# Engineering an antibody Fv against a DUF7673 domain-containing protein

The target was a DUF7673 domain-containing protein from Pseudomonadaceae.

Target sequence: MGRSISATLAKALAYQLQRPAIVIAGEQALHRLIPVALRDSGQSRVIGRLLLNLYDGSAYPFDLTELRLLDLELFEDSLRVLMLDYSPEVNVHERVPNGTAIWQRLIALWAPAAVTK

Starting Fv, numbered sequentially along each chain: VH: EVKLVESGGGLVKPGGSLKLSCAASGFTFSDYLMSWVRQSPEKRLEWVAEVWVIESKKYYPDTVTGRFTISRDNAKNILYLEMSSLRSEDTAMYYCTRDIDSDDSDRAFAYWGQGTLVTVSA VL: DILLTQSPASLSASVGETVTITCRASENVLKELAWYQQKQGKSPQLLVYNADNLFEGVPSRFSGSGSDTQFSLKINTLQPEDFGTYYCQHGLILPYTFGGGTKLEIK

Predicted complex (target, then binder):
Amino acid sequence: MGRSISATLAKALAYQLQRPAIVIAGEQALHRLIPVALRDSGQSRVIGRLLLNLYDGSAYPFDLTELRLLDLELFEDSLRVLMLDYSPEVNVHERVPNGTAIWQRLIALWAPAAVTK
Amino acid sequence: EVKLVESGGGLVKPGGSLKLSCAASGFTFSDYLMSWVRQSPEKRLEWVAEVWVIESKKYYPDTVTGRFTISRDNAKNILYLEMSSLRSEDTAMYYCTRDIDSDDSDRAFAYWGQGTLVTVSA
Amino acid sequence: DILLTQSPASLSASVGETVTITCRASENVLKELAWYQQKQGKSPQLLVYNADNLFEGVPSRFSGSGSDTQFSLKINTLQPEDFGTYYCQHGLILPYTFGGGTKLEIK
Repeated sequence: MGRSISATLAKALAYQLQRPAIVIAGEQALHRLIPVALRDSGQSRVIGRLLLNLYDGSAYPFDLTELRLLDLELFEDSLRVLMLDYSPEVNVHERVPNGTAIWQRLIALWAPAAVTK
Repeated sequence: EVKLVESGGGLVKPGGSLKLSCAASGFTFSDYLMSWVRQSPEKRLEWVAEVWVIESKKYYPDTVTGRFTISRDNAKNILYLEMSSLRSEDTAMYYCTRDIDSDDSDRAFAYWGQGTLVTVSA
Repeated sequence: DILLTQSPASLSASVGETVTITCRASENVLKELAWYQQKQGKSPQLLVYNADNLFEGVPSRFSGSGSDTQFSLKINTLQPEDFGTYYCQHGLILPYTFGGGTKLEIK
């Protein structure tokens, strides 16, 4: 209540002007991250689990400190996807062609084993 | 120099079994995803097995699931393909392949051996 | 399964010509497409991966392009050693599949 409304509105308007560029960069980053997540490495596991978390956070929790294991370029792409997903217009898998099949594969690869109890 | 040498092919009757081997050299074998790809007499290429580094996960297409088993011996640098319940449509040249790099930035069948021929015929 | 359809099935061209081979995927494979060359009696050899990255040792007269469902391999200034069969292959999701091949004959 004691802060400037015009400064808050200006920041919100600036974000809305930036949003189209954030979407483009985030979707391009997502297209780069998906093939890596489908591969056989420790970084693939981190990216795959991040993408599962964005898909369904309650089913697939993610340890943010695992991002420290990523090469810088993969970490930067992960940040671009997080910026994209801050105010998502659609679910993350809907931003990628063939996304349903891709996320079914990511679940098979990287989802935690089911708990029997 | 990456080198892959397949062996163990031969003539077998339908319903029979074979075990293929691939001797690998020129790279750190345990760091790479390895695969088997076959080529039919009609020259069609088909991926038939892969084995991952992490957790030694193994994957197959439906055409061979339940009949083929890929395995690796990292101490000896040998990749294996055990084939059972062989059918005439399994007749092919079988190639051992290695992935493009160990750090997974890209994926392709980058290196191929000369192949070993499997003929399934009554 | 993702079906890869190559065209043409075969073609003939003269040394020095530029040729283009195409590969169409039945589903979107992003940029997860590779090209291989197979000379008669030899195993396949990787040319291009990730749609447009040239594999080590491959001459720069080869180039790949495309994304999603439409891909091309271009061979500039065709050489006698370029004859053989060319295959595309996708690696996005299992099973990985190959195209039916394009046989390139040198006149």

All structures and binding effects described here were computed, not measured.

## Light CDR3 and heavy CDR2 near target R105

The first trial replaced I with L at position 93 of the light chain, where isoleucine had packed against target I102. The replacement probably left the Fv binding more tightly, according to the prediction, and this variant became the incumbent. Light L93 kept that contact and also reached target A101 and R105. Leucine branches farther from the backbone, which may have fitted the helix surface better.

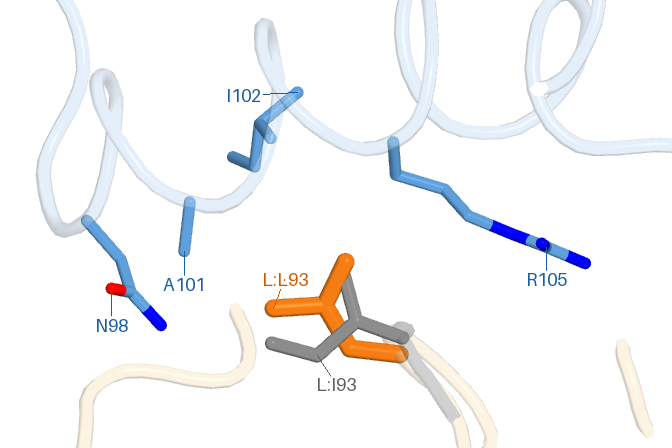
Light I to L at position 93, with the old side chain gray, the new one orange, and target N98, A101, I102 and R105 blue. Each close-up shows one of several predicted models, with close polar atoms joined by dashes; the text goes by what most predictions agree on, which may be fewer bonds.

Trial 2 changed Y to K at position 59 of the heavy chain, whose tyrosine rested on target R105. Taken alone, this replacement was predicted to bind less tightly than the incumbent and was dropped. Lysine placed a positive charge beside the arginine, probably trading packing for repulsion.

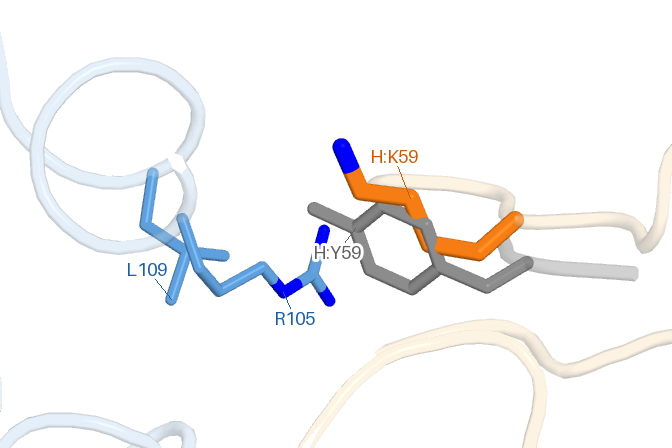
Heavy Y to K at position 59, with target R105 and L109.

Trial 3 changed L to V at light position 93, the site touching target A101, I102 and R105. With valine present, modelled binding appeared greatly diminished, so leucine stayed. No reliable bound structure emerged, but valine, a carbon smaller than leucine or isoleucine, may have lacked the reach.

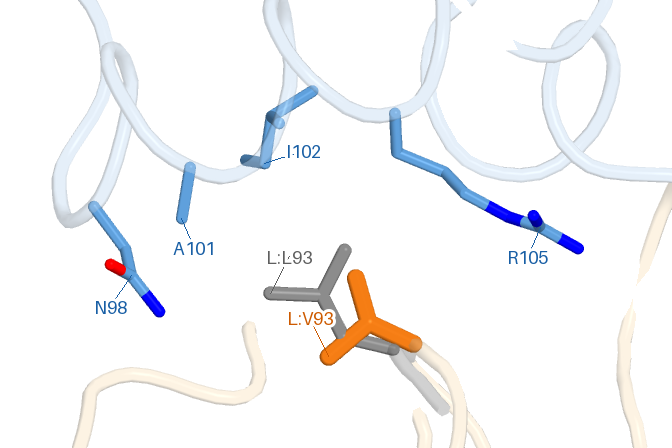
Light L to V at position 93, overlaid on the incumbent's pose, with target N98, A101, I102 and R105.

Trial 4 changed L to N at light position 93, against the same patch. The computed verdict was a severely impaired binder, and the incumbent stood. The Fv could not be placed with confidence. Asparagine is close to leucine in size, so its polarity was the likelier problem.

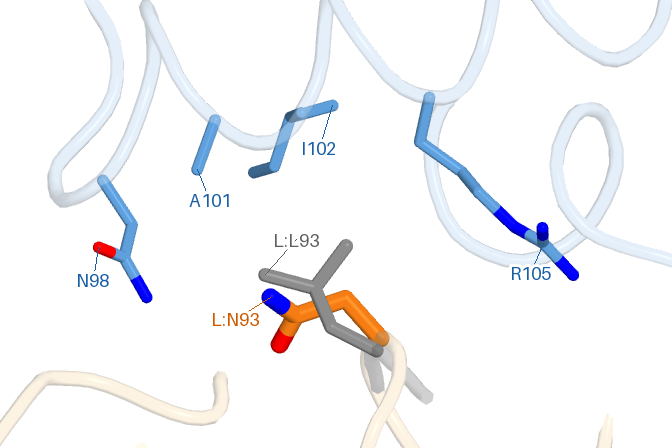
Light L to N at position 93, with target N98, A101, I102 and R105.

## Light CDR1 and the heavy-chain loops

Trial 5 changed L to V at light position 30, which lay against target I34. Bearing this replacement, the Fv was predicted to bind far less strongly, and leucine was retained. The variant's placement was uncertain, although a shorter side chain could plausibly have loosened this hydrophobic contact.

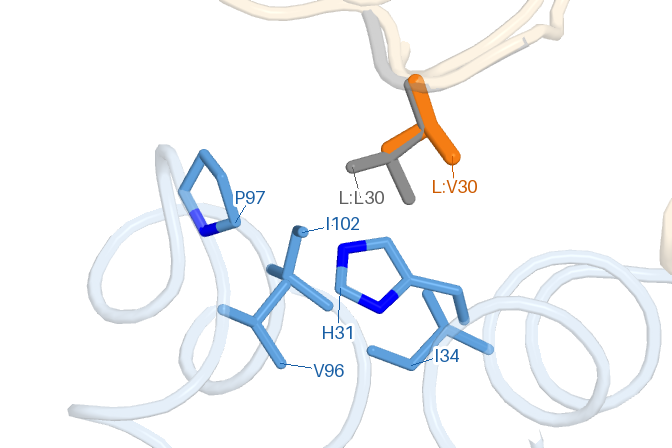
Light L to V at position 30, overlaid on the incumbent's pose, with target H31, I34, V96, P97 and I102.

Trial 6 changed Y to R at heavy position 59, revisiting the ring on target R105. The replacement was expected to leave binding weaker and was set aside. Like lysine, arginine brought a positive charge close to target R105, supporting repulsion as the explanation.

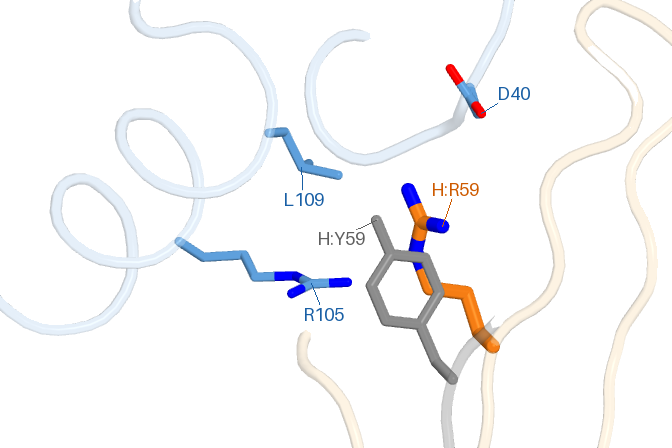
Heavy Y to R at position 59, with target D40, R105 and L109.

Trial 7 changed S to T at heavy position 102, a CDR3 site without lasting target contact. On its own, the replacement was predicted to give about the same binding as the incumbent, which kept serine. Threonine made no steady contact either, so its extra methyl group probably had little to act on.

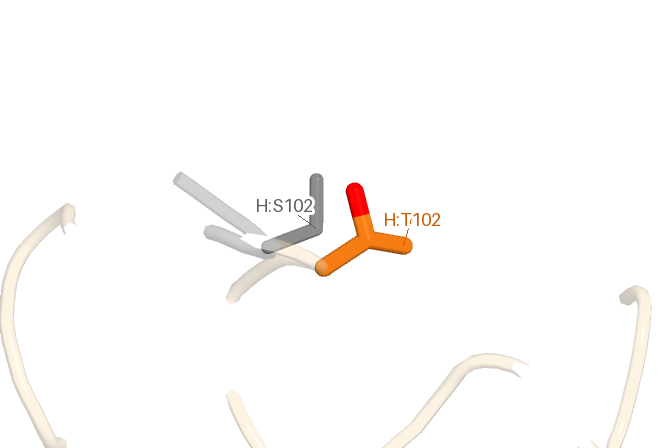
Heavy S to T at position 102, with no target residue near enough to draw.

Trial 8 changed I to R at heavy position 54, in CDR2, where isoleucine had packed against target D40 and S41. In the presence of arginine, computed binding appeared enhanced, and the variant, still carrying light L93, became the incumbent. Heavy R54 only grazed target D40, so the contacts did not explain the gain, although attraction between opposite charges may have contributed.

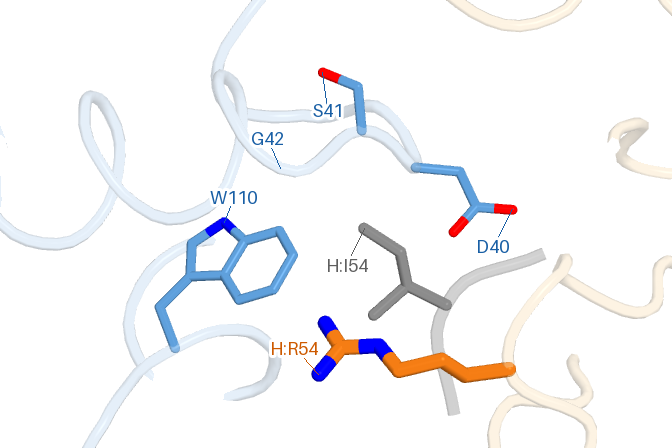
Heavy I to R at position 54, with target D40, S41, G42 and W110.

## Light CDR1 and CDR3 along the target helices

Trial 9 changed E to Y at light position 32, where glutamate touched target P35 and formed a salt bridge with target R39. The predicted verdict was a much poorer binder, and the incumbent remained. Tyrosine kept the proline contact but could not form the salt bridge, a likely cause of the decline. Elsewhere, heavy R54 gained a backbone hydrogen bond to target D40 and heavy Y59 reached target L109. Light L30 exchanged target I34 for P97, and light L92 lost target L38.

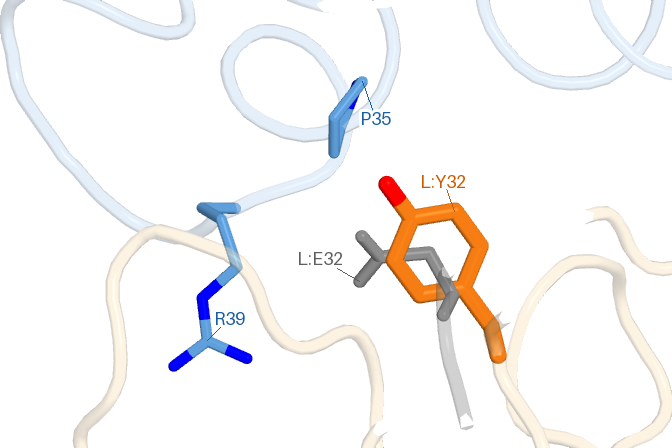
Light E to Y at position 32, with target P35 and R39.

Trial 10 changed E to D at light position 32, again beside target P35 and R39. Carrying aspartate, the Fv bound far less strongly in the prediction, so glutamate stayed. The shorter acid merely brushed target R39, and heavy S105 lost its backbone hydrogen bond to that residue. The salt bridge apparently required glutamate's length as well as its charge.

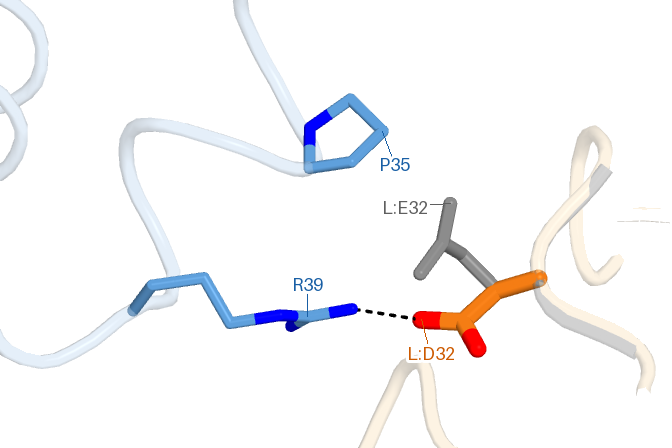
Light E to D at position 32, with target P35 and R39.

Trial 11 changed L to A at light position 93, where leucine covered target A101, I102 and R105. This was expected to leave the Fv binding much less tightly, and it was not kept. No dependable pose was found, but a lone methyl group probably could not supply leucine's packing.

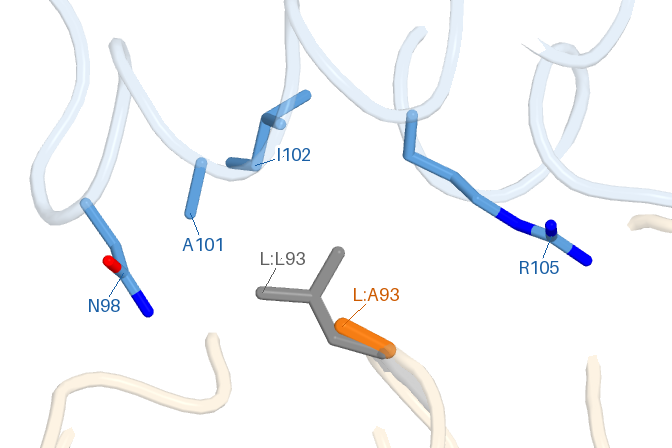
Light L to A at position 93, overlaid on the incumbent's pose, with target N98, A101, I102 and R105.

## The target's D40 loop and neighbouring helices

Trial 12 changed E to F at heavy position 55, where glutamate had no persistent target contact. Taken alone, this replacement was predicted to give far tighter binding, and it joined light L93 and heavy R54 in the new incumbent. Heavy F55 packed against target D40, S41, G42, R45 and W110 and made a backbone hydrogen bond to D40. Heavy R54 gained packing and a backbone hydrogen bond with target D40, and heavy K57 settled against target L109, while light L92 lost target L38. The ring probably covered unused surface, and removing a negative charge near target D40 may also have helped.

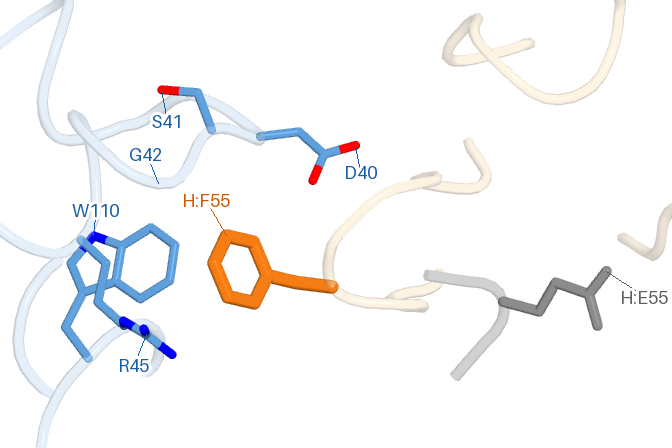
Heavy E to F at position 55, with the previous Fv overlaid on the new pose beside target D40, S41, G42, R45 and W110.

Trial 13 changed R to K at heavy position 107. This arginine hydrogen-bonded to the backbone of target L38 and lay against target R39 despite their like charges. With lysine present, modelled binding appeared diminished, and arginine was retained. Lysine lost the hydrogen bond and scarcely reached target R39. Heavy D104 also lost its packing and hydrogen bond with target D40, although light L92 gained contact with target I102. Arginine's broad guanidinium group seemed to matter beyond its charge.

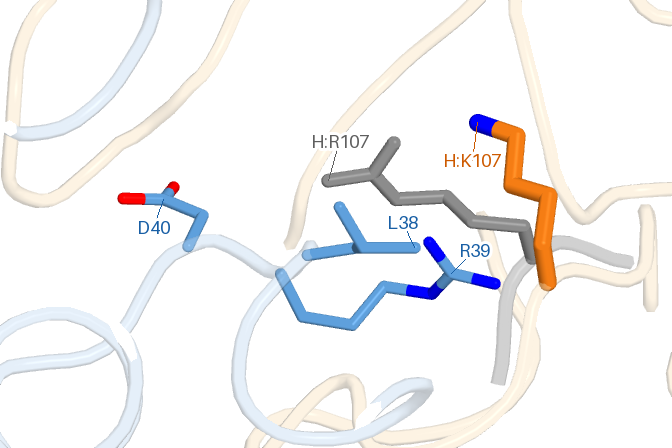
Heavy R to K at position 107, with target L38, R39 and D40.

Trial 14 changed D to Y at heavy position 104, which packed against target R39 and D40 and hydrogen-bonded to the latter's backbone. The computed verdict was a roughly equivalent binder, so the incumbent stood. Tyrosine touched target V36, Q43, D71 and L74, with a hydrogen bond to D71 and a backbone hydrogen bond to R39. These gains may have been offset by the loss of target D40 contacts, both here and at heavy F55.

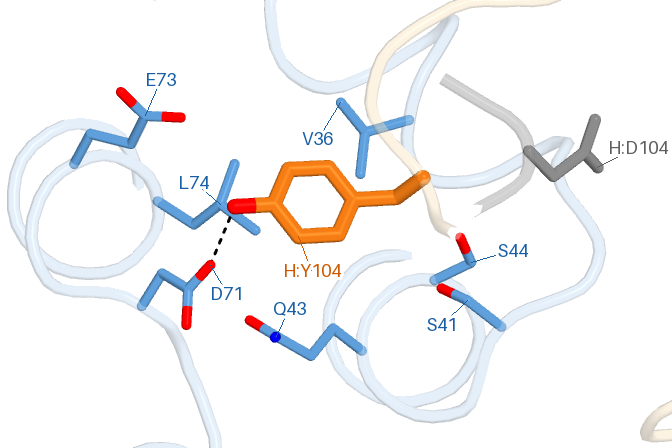
Heavy D to Y at position 104, with the incumbent overlaid on the new pose beside target residues including V36, Q43, D71 and L74.

Trial 15 changed L to P at light position 93, opposite target A101, I102 and R105. Bearing proline, the Fv was predicted to bind much less strongly, and the replacement was discarded. The bound arrangement was uncertain, but proline may have both removed packing and distorted the loop.

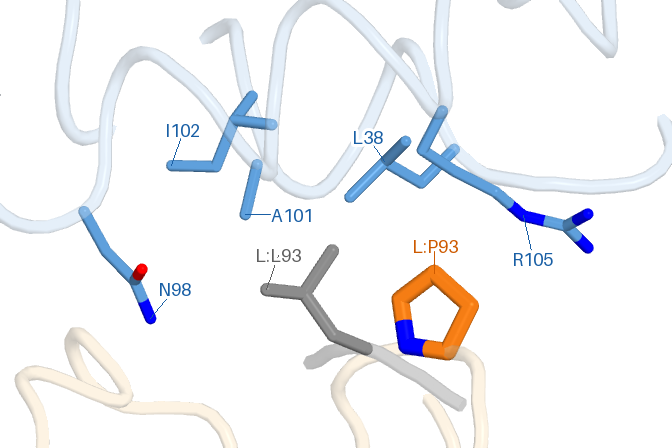
Light L to P at position 93, overlaid on the incumbent's pose, with target L38, N98, A101, I102 and R105.

## The whole interface

The best design combined light I to L at position 93, heavy I to R at position 54 and heavy E to F at position 55. Its interface was modelled with confidence, and its predicted binding was far better than that of the starting Fv.

Final Fv: VH: EVKLVESGGGLVKPGGSLKLSCAASGFTFSDYLMSWVRQSPEKRLEWVAEVWVRFSKKYYPDTVTGRFTISRDNAKNILYLEMSSLRSEDTAMYYCTRDIDSDDSDRAFAYWGQGTLVTVSA VL: DILLTQSPASLSASVGETVTITCRASENVLKELAWYQQKQGKSPQLLVYNADNLFEGVPSRFSGSGSDTQFSLKINTLQPEDFGTYYCQHGLLLPYTFGGGTKLEIK

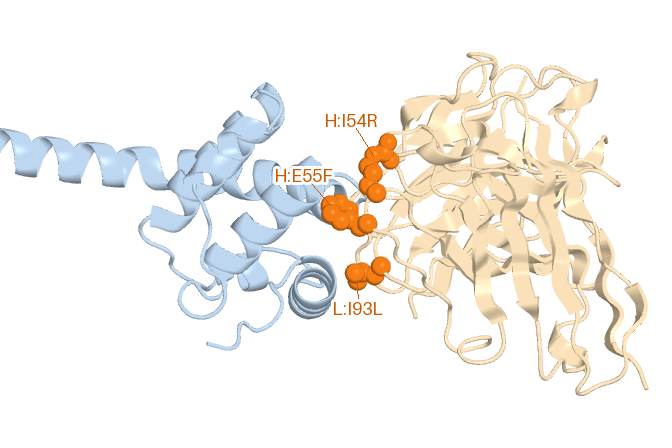
The final complex, with the target pale blue, the Fv pale orange and the side chains that differ from the start as orange spheres.

Around the target's D40 loop, the predictions favored an aromatic ring at heavy position 55 and arginine over isoleucine at heavy position 54. At heavy position 107 they preferred arginine, which reached the backbone of target L38, to lysine. Heavy W52 also packed in this region but was never varied. Heavy positions 102 and 104 accepted threonine and tyrosine, respectively, without benefit.

Along the target helices, the predictions favored leucine at light position 93 against target A101, I102 and R105, and at light position 30 against target I34. They also favored tyrosine at heavy position 59 on target R105, and glutamate at light position 32, long enough to pair with target R39. They argued against shortening either leucine, placing a polar residue or proline at light position 93, breaking the light E32 salt bridge, or putting a positive charge at heavy position 59.